Mutating a nanobody against ubiquitin-related modifier 1 homolog

The target was ubiquitin-related modifier 1 homolog from Aculeata: MSIESSSVPVIIEFGGGAELLFDKKKKHSVDLPGNEWTIQKLLFWIKDNLLKERPELFMQGDTVRPGILVLVNDTDWELLGESNYNINSGDTILFISTLHGG

The starting nanobody, numbered sequentially along its chain, was: QVQLVESGGGLVQPGGSLRLSCAASGFTISDYPVGWYRQAPGKQRELVARFILGPRISYADSVKGRFTISGDNAKNTVYLQMNSLKPEDTAVYYCNAILLPHDLDYPPEYYWGQGTQVTVSS

Here is the predicted structure of the unmutated complex.
Amino acid sequence: MSIESSSVPVIIEFGGGAELLFDKKKKHSVDLPGNEWTIQKLLFWIKDNLLKERPELFMQGDTVRPGILVLVNDTDWELLGESNYNINSGDTILFISTLHGG
Amino acid sequence: QVQLVESGGGLVQPGGSLRLSCAASGFTISDYPVGWYRQAPGKQRELVARFILGPRISYADSVKGRFTISGDNAKNTVYLQMNSLKPEDTAVYYCNAILLPHDLDYPPEYYWGQGTQVTVSS
Repeated sequence: MSIESSSVPVIIEFGGGAELLFDKKKKHSVDLPGNEWTIQKLLFWIKDNLLKERPELFMQGDTVRPGILVLVNDTDWELLGESNYNINSGDTILFISTLHGG
Repeated sequence: QVQLVESGGGLVQPGGSLRLSCAASGFTISDYPVGWYRQAPGKQRELVARFILGPRISYADSVKGRFTISGDNAKNTVYLQMNSLKPEDTAVYYCNAILLPHDLDYPPEYYWGQGTQVTVSS
């Protein structure tokens, strides 16, 4: 049996209005290619692969806009090292904002 | 103004039950994450149970199957039903709400109640 390429399956979710930046699609089941994923690396992947609006509506610099709440498996990311959190297979990352159609 | 007022704490024997209440004012509990944290002496404050968004609920592994969070939108009140209590559940329990800003250039605002003591002892 050959060694298969690695990937990190994750669930990326948007809520509270954040989904409006992603064509109203709240849940994205994705296989991140390779390994060694941080949330910071994930943010750039989301920008390049899922985001349907201008990047500054979601990101500020190399992180999310200040008012976006980030949860990893329902735990506030600030308890887990924020953008430096190392993503594990099966993780759910949820982005919540108060964007309301506008 | 935003206020969170907890009640229902007390002294209970192992295996007993308590129901905590968190009466909220200044916002609607269904609009934001609202829930319960606890802090035992000398330990970090930890999440117990929280409404995340709409009907989505999160529980700490240590309380799954024993604790139930619920809400009454008409009373703008969140409850924590605690069953099969253990000595390690002894802590001050805090109601928390995270109000997300309309202007995303500002961070979320965290609000806490005063806390209510739960003591599980023989």

All structures and binding changes described here were computed, not measured in the lab.

The first variant, L53M/Y110A, appeared detrimental to predicted binding. In the nanobody's CDR2, Leu53 had rested against target Gly15, whereas methionine lay against target Ile96. In CDR3, Tyr110 had only grazed the target, as did alanine. Elsewhere, nanobody Tyr37 and Arg50 lost a hydrogen bond and a salt bridge, respectively, to target Asp76. These losses may have outweighed some new packing, but neither mutation could be blamed alone. The starting design remained the incumbent, the best design so far.

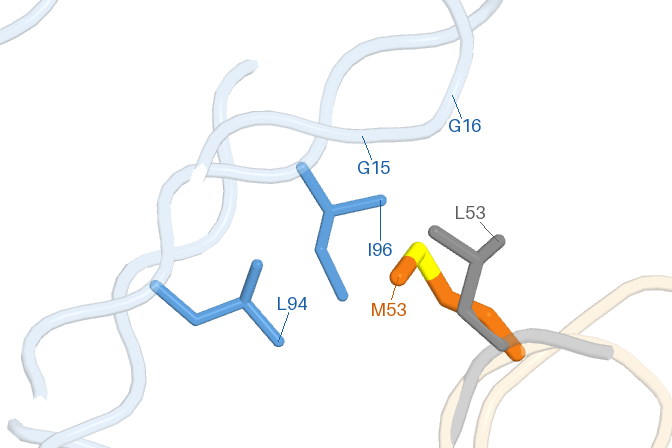
L53M near target Gly15 and Ile96, with the old side chain gray, the new one orange and target residues blue. These views use one predicted model apiece and draw its polar contacts as dashes; the discussion ignores those that don't recur across predictions.

I52T/L104R sent predicted affinity sharply down, and the variant could not be placed reliably on the target. Ile52 in CDR2 had packed against target Leu71 and Asp74, and Leu104 in CDR3 against target Arg65, Gly67, Ser97 and Leu99. Threonine offers less nonpolar surface, and arginine might be repelled by Arg65, so either could have been responsible.

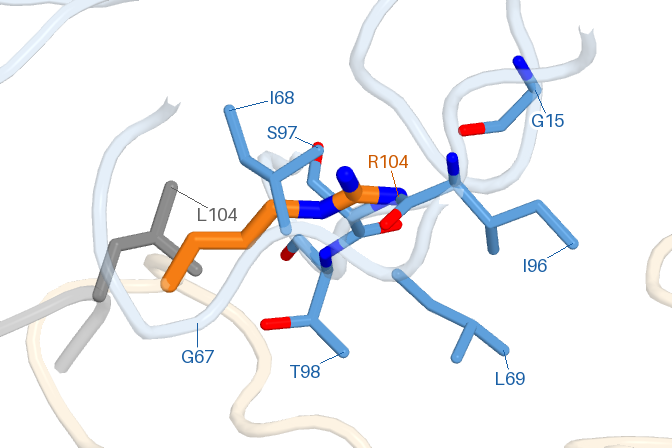
L104R, overlaid on the earlier pose, near target Gly67, Ser97 and Thr98.

The modelled effect of L104N alone was strongly unfavorable, again leaving the binding position uncertain. Besides packing with its side chain, Leu104 had formed a backbone hydrogen bond with target Gly67. Asparagine is similar in size but polar, which suggested that the starting design depended on leucine's nonpolar contacts.

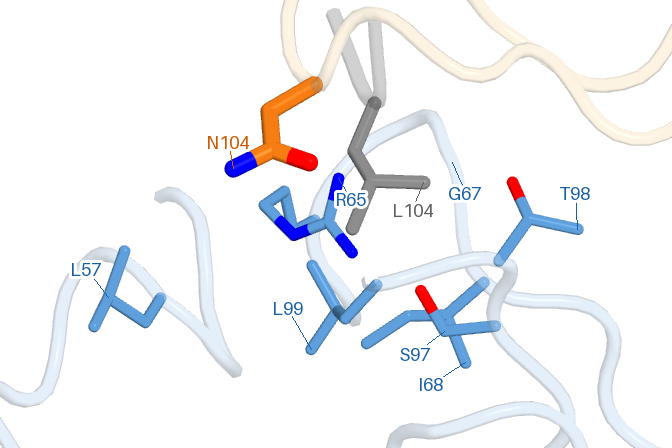
L104N near target Arg65, Gly67, Ser97 and Leu99.

L100D appeared highly detrimental to predicted binding and yielded no dependable complex. Leu100 in CDR3 had lain across target Leu69, Ile96, Ser97 and Thr98. Burying a carboxylate on this partly hydrophobic surface would strip away its water without supplying a positive partner, a likely reason for the loss.

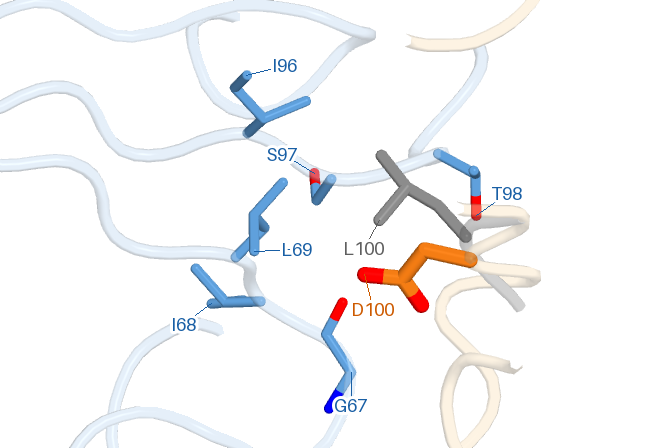
L100D, overlaid on the earlier pose, near target Leu69, Ile96, Ser97 and Thr98.

With D105Y/Y106A, computed affinity fell steeply and no convincing arrangement emerged. In CDR3, Asp105 had formed a salt bridge with target Arg65, which tyrosine cannot replace. Tyr106 had bonded to target Gly67 through its backbone, which alanine could in principle still do. The lost charge pair was thus a plausible cause, though it was not tested separately.

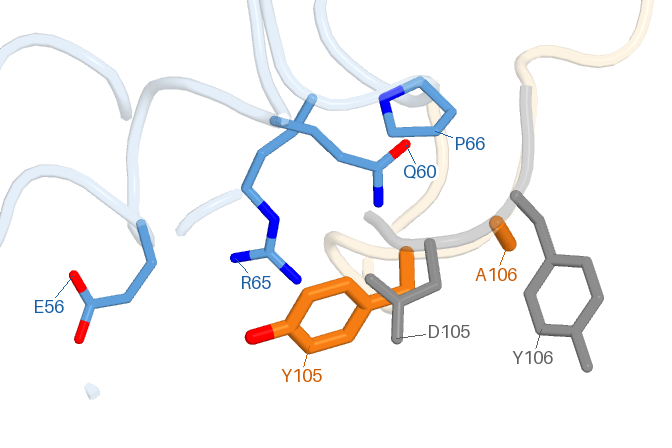
D105Y/Y106A, overlaid on the earlier pose, near target Arg65 and Pro66.

L104N/Y110R had a favorable effect on predicted binding and became the incumbent. Where Tyr110 had made only glancing contact, arginine formed salt bridges with target Asp76 and Glu78. Asn104 kept the backbone bond to target Gly67 and added a hydrogen bond to target Ser97, with less packing than leucine. Nanobody Arg50 lost its bonds to target Asp74 and Asp76, while framework Tyr37 switched to the Asp76 backbone. Because L104N alone had fared badly, the comparison pointed to Y110R, probably through its match to the acidic patch. A mutation that is costly in one background can be tolerated in another.

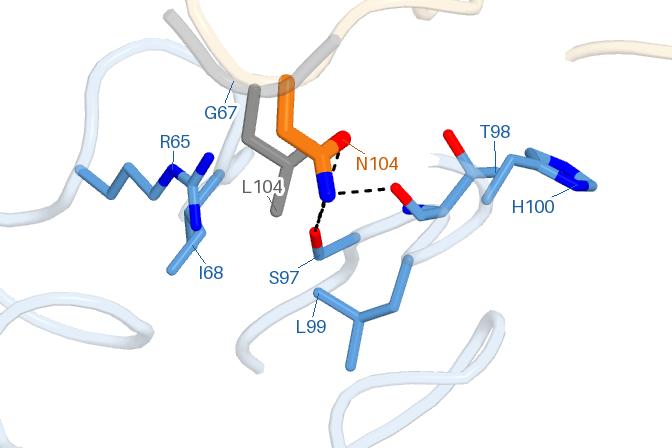
L104N near target Gly67, Ser97 and Leu99.

N104G/R110Y, made on this new incumbent, appeared very damaging to modelled binding, with no reliable fit to the target. Glycine removed the nanobody side chain that had reached target Ser97 and Leu99 and probably loosened the loop. Tyrosine meanwhile took away the charge facing target Asp76 and Glu78. The two costs could not be separated.

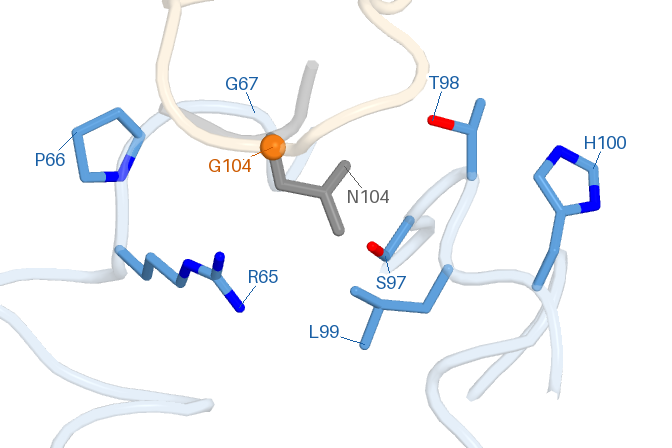
N104G near target Gly67, Ser97 and Leu99.

R110H alone lowered predicted affinity greatly and left the complex poorly defined. Histidine is shorter than arginine and mostly uncharged at neutral pH, so it was unlikely to sustain the salt bridges to target Asp76 and Glu78. This strengthened the case for a long, positive side chain here.

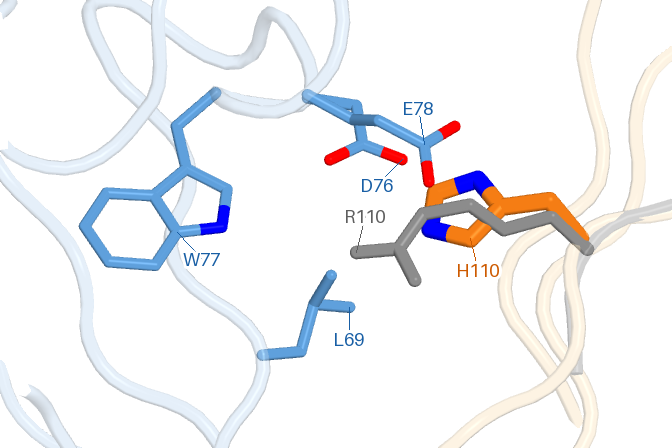
R110H, overlaid on the earlier pose, near target Asp76 and Glu78.

The computed effect of I98S was strongly unfavorable. Ile98 in CDR3 had packed against target Leu69 and Asp76. Serine still touched Leu69 and gained a hydrogen bond to Asp76, and nearby nanobody residues added packing, although Asn104 lost contact with target Leu99. These contacts did not explain so large a drop. Perhaps isoleucine's particular shape and nonpolar bulk mattered more than an extra hydrogen bond.

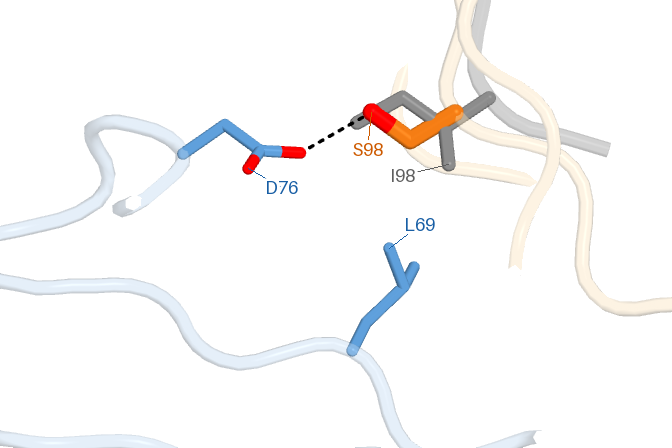
I98S near target Leu69 and Asp76.

I98N/N104T appeared severely detrimental to predicted binding, and no trustworthy placement was found. Asparagine put a polar group where Ile98 had covered target Leu69. Threonine, shorter and branched, might not have reproduced the hydrogen bond from Asn104 to target Ser97. Either change could have contributed.

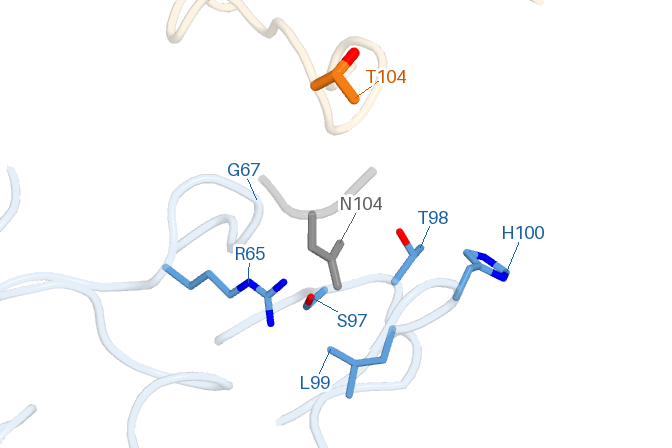
N104T, overlaid on the earlier pose, near target Gly67, Ser97 and Leu99.

S58T/I98L also brought predicted affinity far down, without a well-defined complex. Ser58 in CDR2 had hydrogen-bonded to target Asp74. Threonine keeps the hydroxyl but adds a methyl group, while leucine keeps the hydrophobicity of Ile98 but moves its branch. That such conservative mutations fared so poorly suggested a tight requirement for shape at one or both positions.

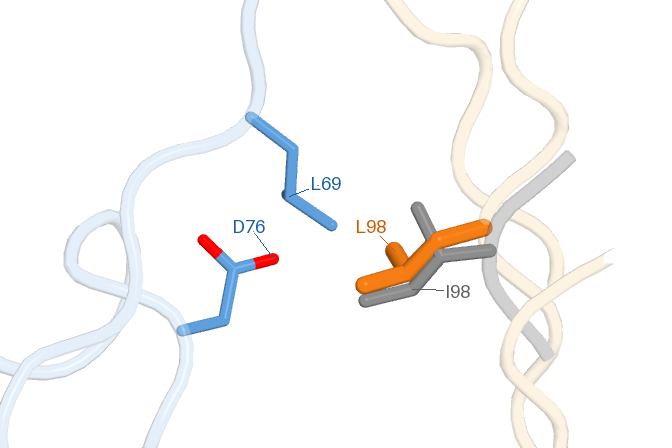
I98L near target Leu69 and Asp76.

H102K/P108G had a large unfavorable effect on modelled binding. In CDR3, His102 and its lysine replacement both merely brushed target His100. Pro108 had packed against target Leu69, whereas glycine only skimmed target Pro66, and nanobody Asn104 lost its contact with target Leu99. Exchanging rigid proline for flexible glycine may have unsettled the loop, although the lysine could not be ruled out.

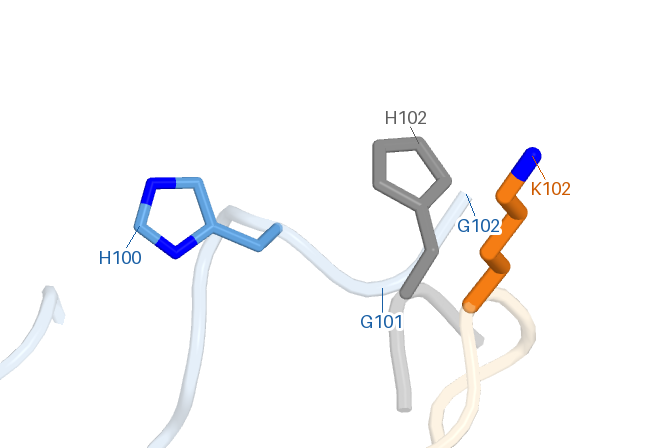
H102K near target His100, Gly101 and Gly102.

L100E/Y106F appeared highly detrimental in the prediction, which gave no credible binding arrangement. Nanobody Tyr106 had scarcely touched the target in this incumbent, and phenylalanine removed only its hydroxyl. Glutamate was the likelier culprit, since it replaced the leucine on target Leu69 with a charge, as L100D had.

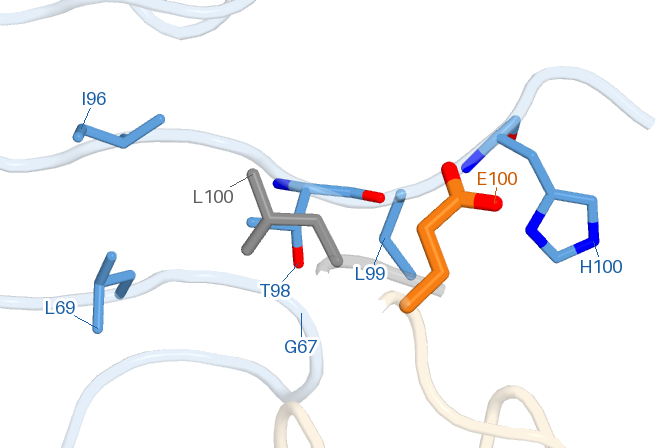
L100E near target Leu69, Ile96 and Thr98.

P33L raised predicted affinity and was carried forward. Pro33 in CDR1 had made slight contact with target Leu69, and leucine lightly touched both Leu69 and Ile96. Nanobody Arg50 gained packing on target Asp74 and Pro101 on target Gly67, while Asn104 lost it on target Leu99. A larger nonpolar side chain plausibly suited this hydrophobic surface, but its own contacts were too faint to explain the gain fully.

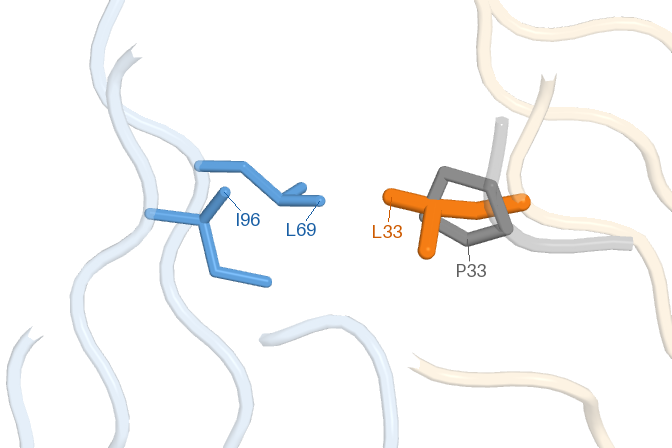
P33L near target Leu69 and Ile96.

R50Y/P55L, both in CDR2, had a favorable computed effect and became the next incumbent. Arg50 had rested against target Asp74, while tyrosine made no consistent contact. Conversely, Pro55 had lacked a steady partner, while leucine packed against target Leu94. Nanobody Leu33 and Ile52 also settled onto target Leu69 and Leu71, respectively, though Leu53 left target Gly15 and Pro108 left target Leu69. Broader coverage of the target's hydrophobic strands probably helped, but neither mutation was tested alone.

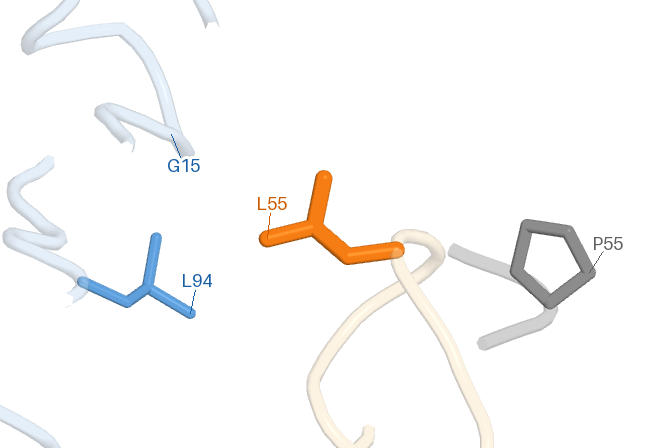
P55L near target Gly15 and Leu94, with the old nanobody overlaid on the new pose.

D103H appeared inconsequential for predicted binding, so the incumbent stayed. Asp103 in CDR3 had only grazed target His100, and histidine found no stable partner. Some neighboring nanobody contacts with target Gly67 disappeared at no evident cost. The position seemed peripheral to the interface.

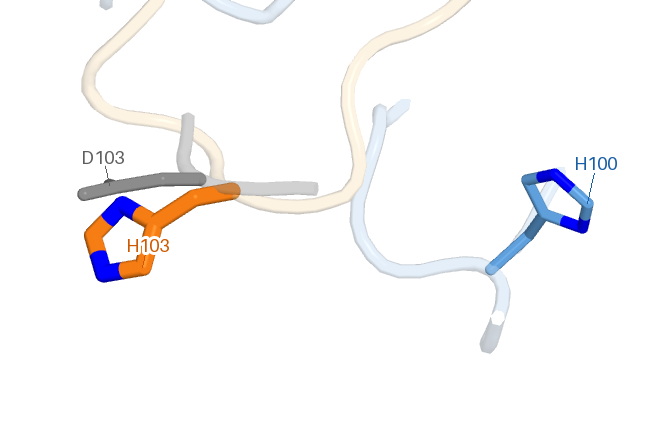
D103H near target His100.

L100R/Y106M moved modelled affinity down. Nanobody Leu100 had packed against target Leu69 and Thr98, whereas arginine left Leu69 and lay against target Thr98 and His100. Methionine lost the backbone bond that Tyr106 had made to target Gly67, and nanobody Pro101 lost its hold on target Gly67 and Thr98. The result fitted a preference for a nonpolar residue over Leu69, although Y106M may have shared the blame.

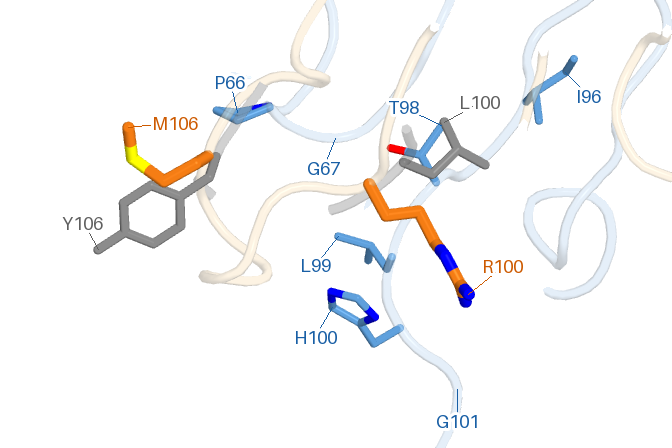
L100R/Y106M near target Pro66, Gly67, Thr98 and His100.

N104L/R110K was roughly neutral for predicted binding and was not adopted. Leucine gave up the hydrogen bonds from Asn104 to target Ser97 and Thr98, but packed against target Ser97 and His100 and kept the backbone bond to target Gly67. Lysine preserved both salt bridges to target Asp76 and Glu78. This suggested that either long cation could serve at nanobody position 110, and that position 104 could then trade hydrogen bonds for packing.

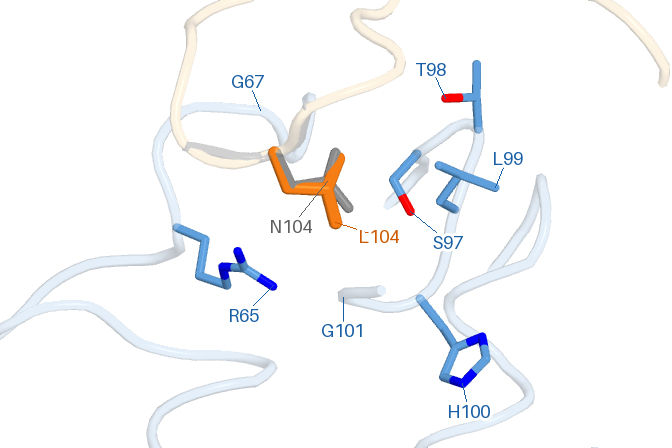
N104L near target Arg65, Gly67, Ser97 and His100.

The best design overall carried P33L/R50Y/P55L/L104N/Y110R. It had a confidently modelled interface and was predicted to bind far better than the starting nanobody.

Its sequence was: QVQLVESGGGLVQPGGSLRLSCAASGFTISDYLVGWYRQAPGKQRELVAYFILGLRISYADSVKGRFTISGDNAKNTVYLQMNSLKPEDTAVYYCNAILLPHDNDYPPERYWGQGTQVTVSS

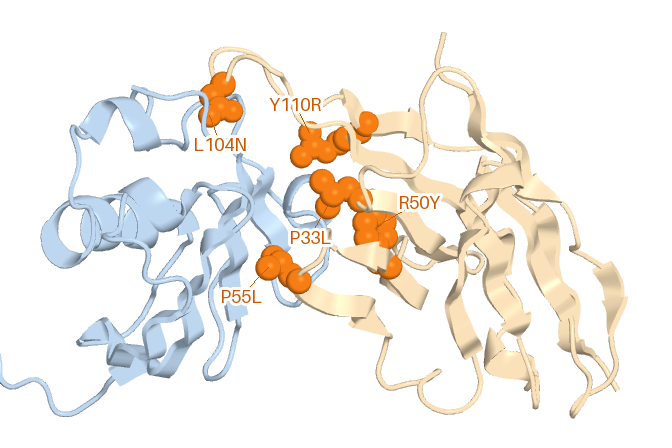
The final complex, with the target pale blue, the nanobody pale orange and the side chains that differ from the start as orange spheres.

The predictions favored a binder that covered the target's exposed strand residues Leu69, Leu71, Leu94 and Ile96 with nonpolar side chains, here isoleucine at nanobody positions 52 and 98 and leucine at 33, 53, 55 and 100. Around that surface they favored matched charges, above all arginine or lysine at nanobody position 110 facing target Asp76 and Glu78. The best design also paired its Asp105 with target Arg65 and its Arg56 with target Glu13 and Asp74, while its Ser58 hydrogen-bonded to Asp74. Its CDR3 backbone held target Gly67 and Thr98, with asparagine or leucine acceptable at position 104 once position 110 was positive.

The predictions argued against a charge at nanobody position 100, replacing Ile98, or removing the positive charge at 110. Variants that put glycine into CDR3 or gave up Asp105 also fared poorly, although each carried a second mutation.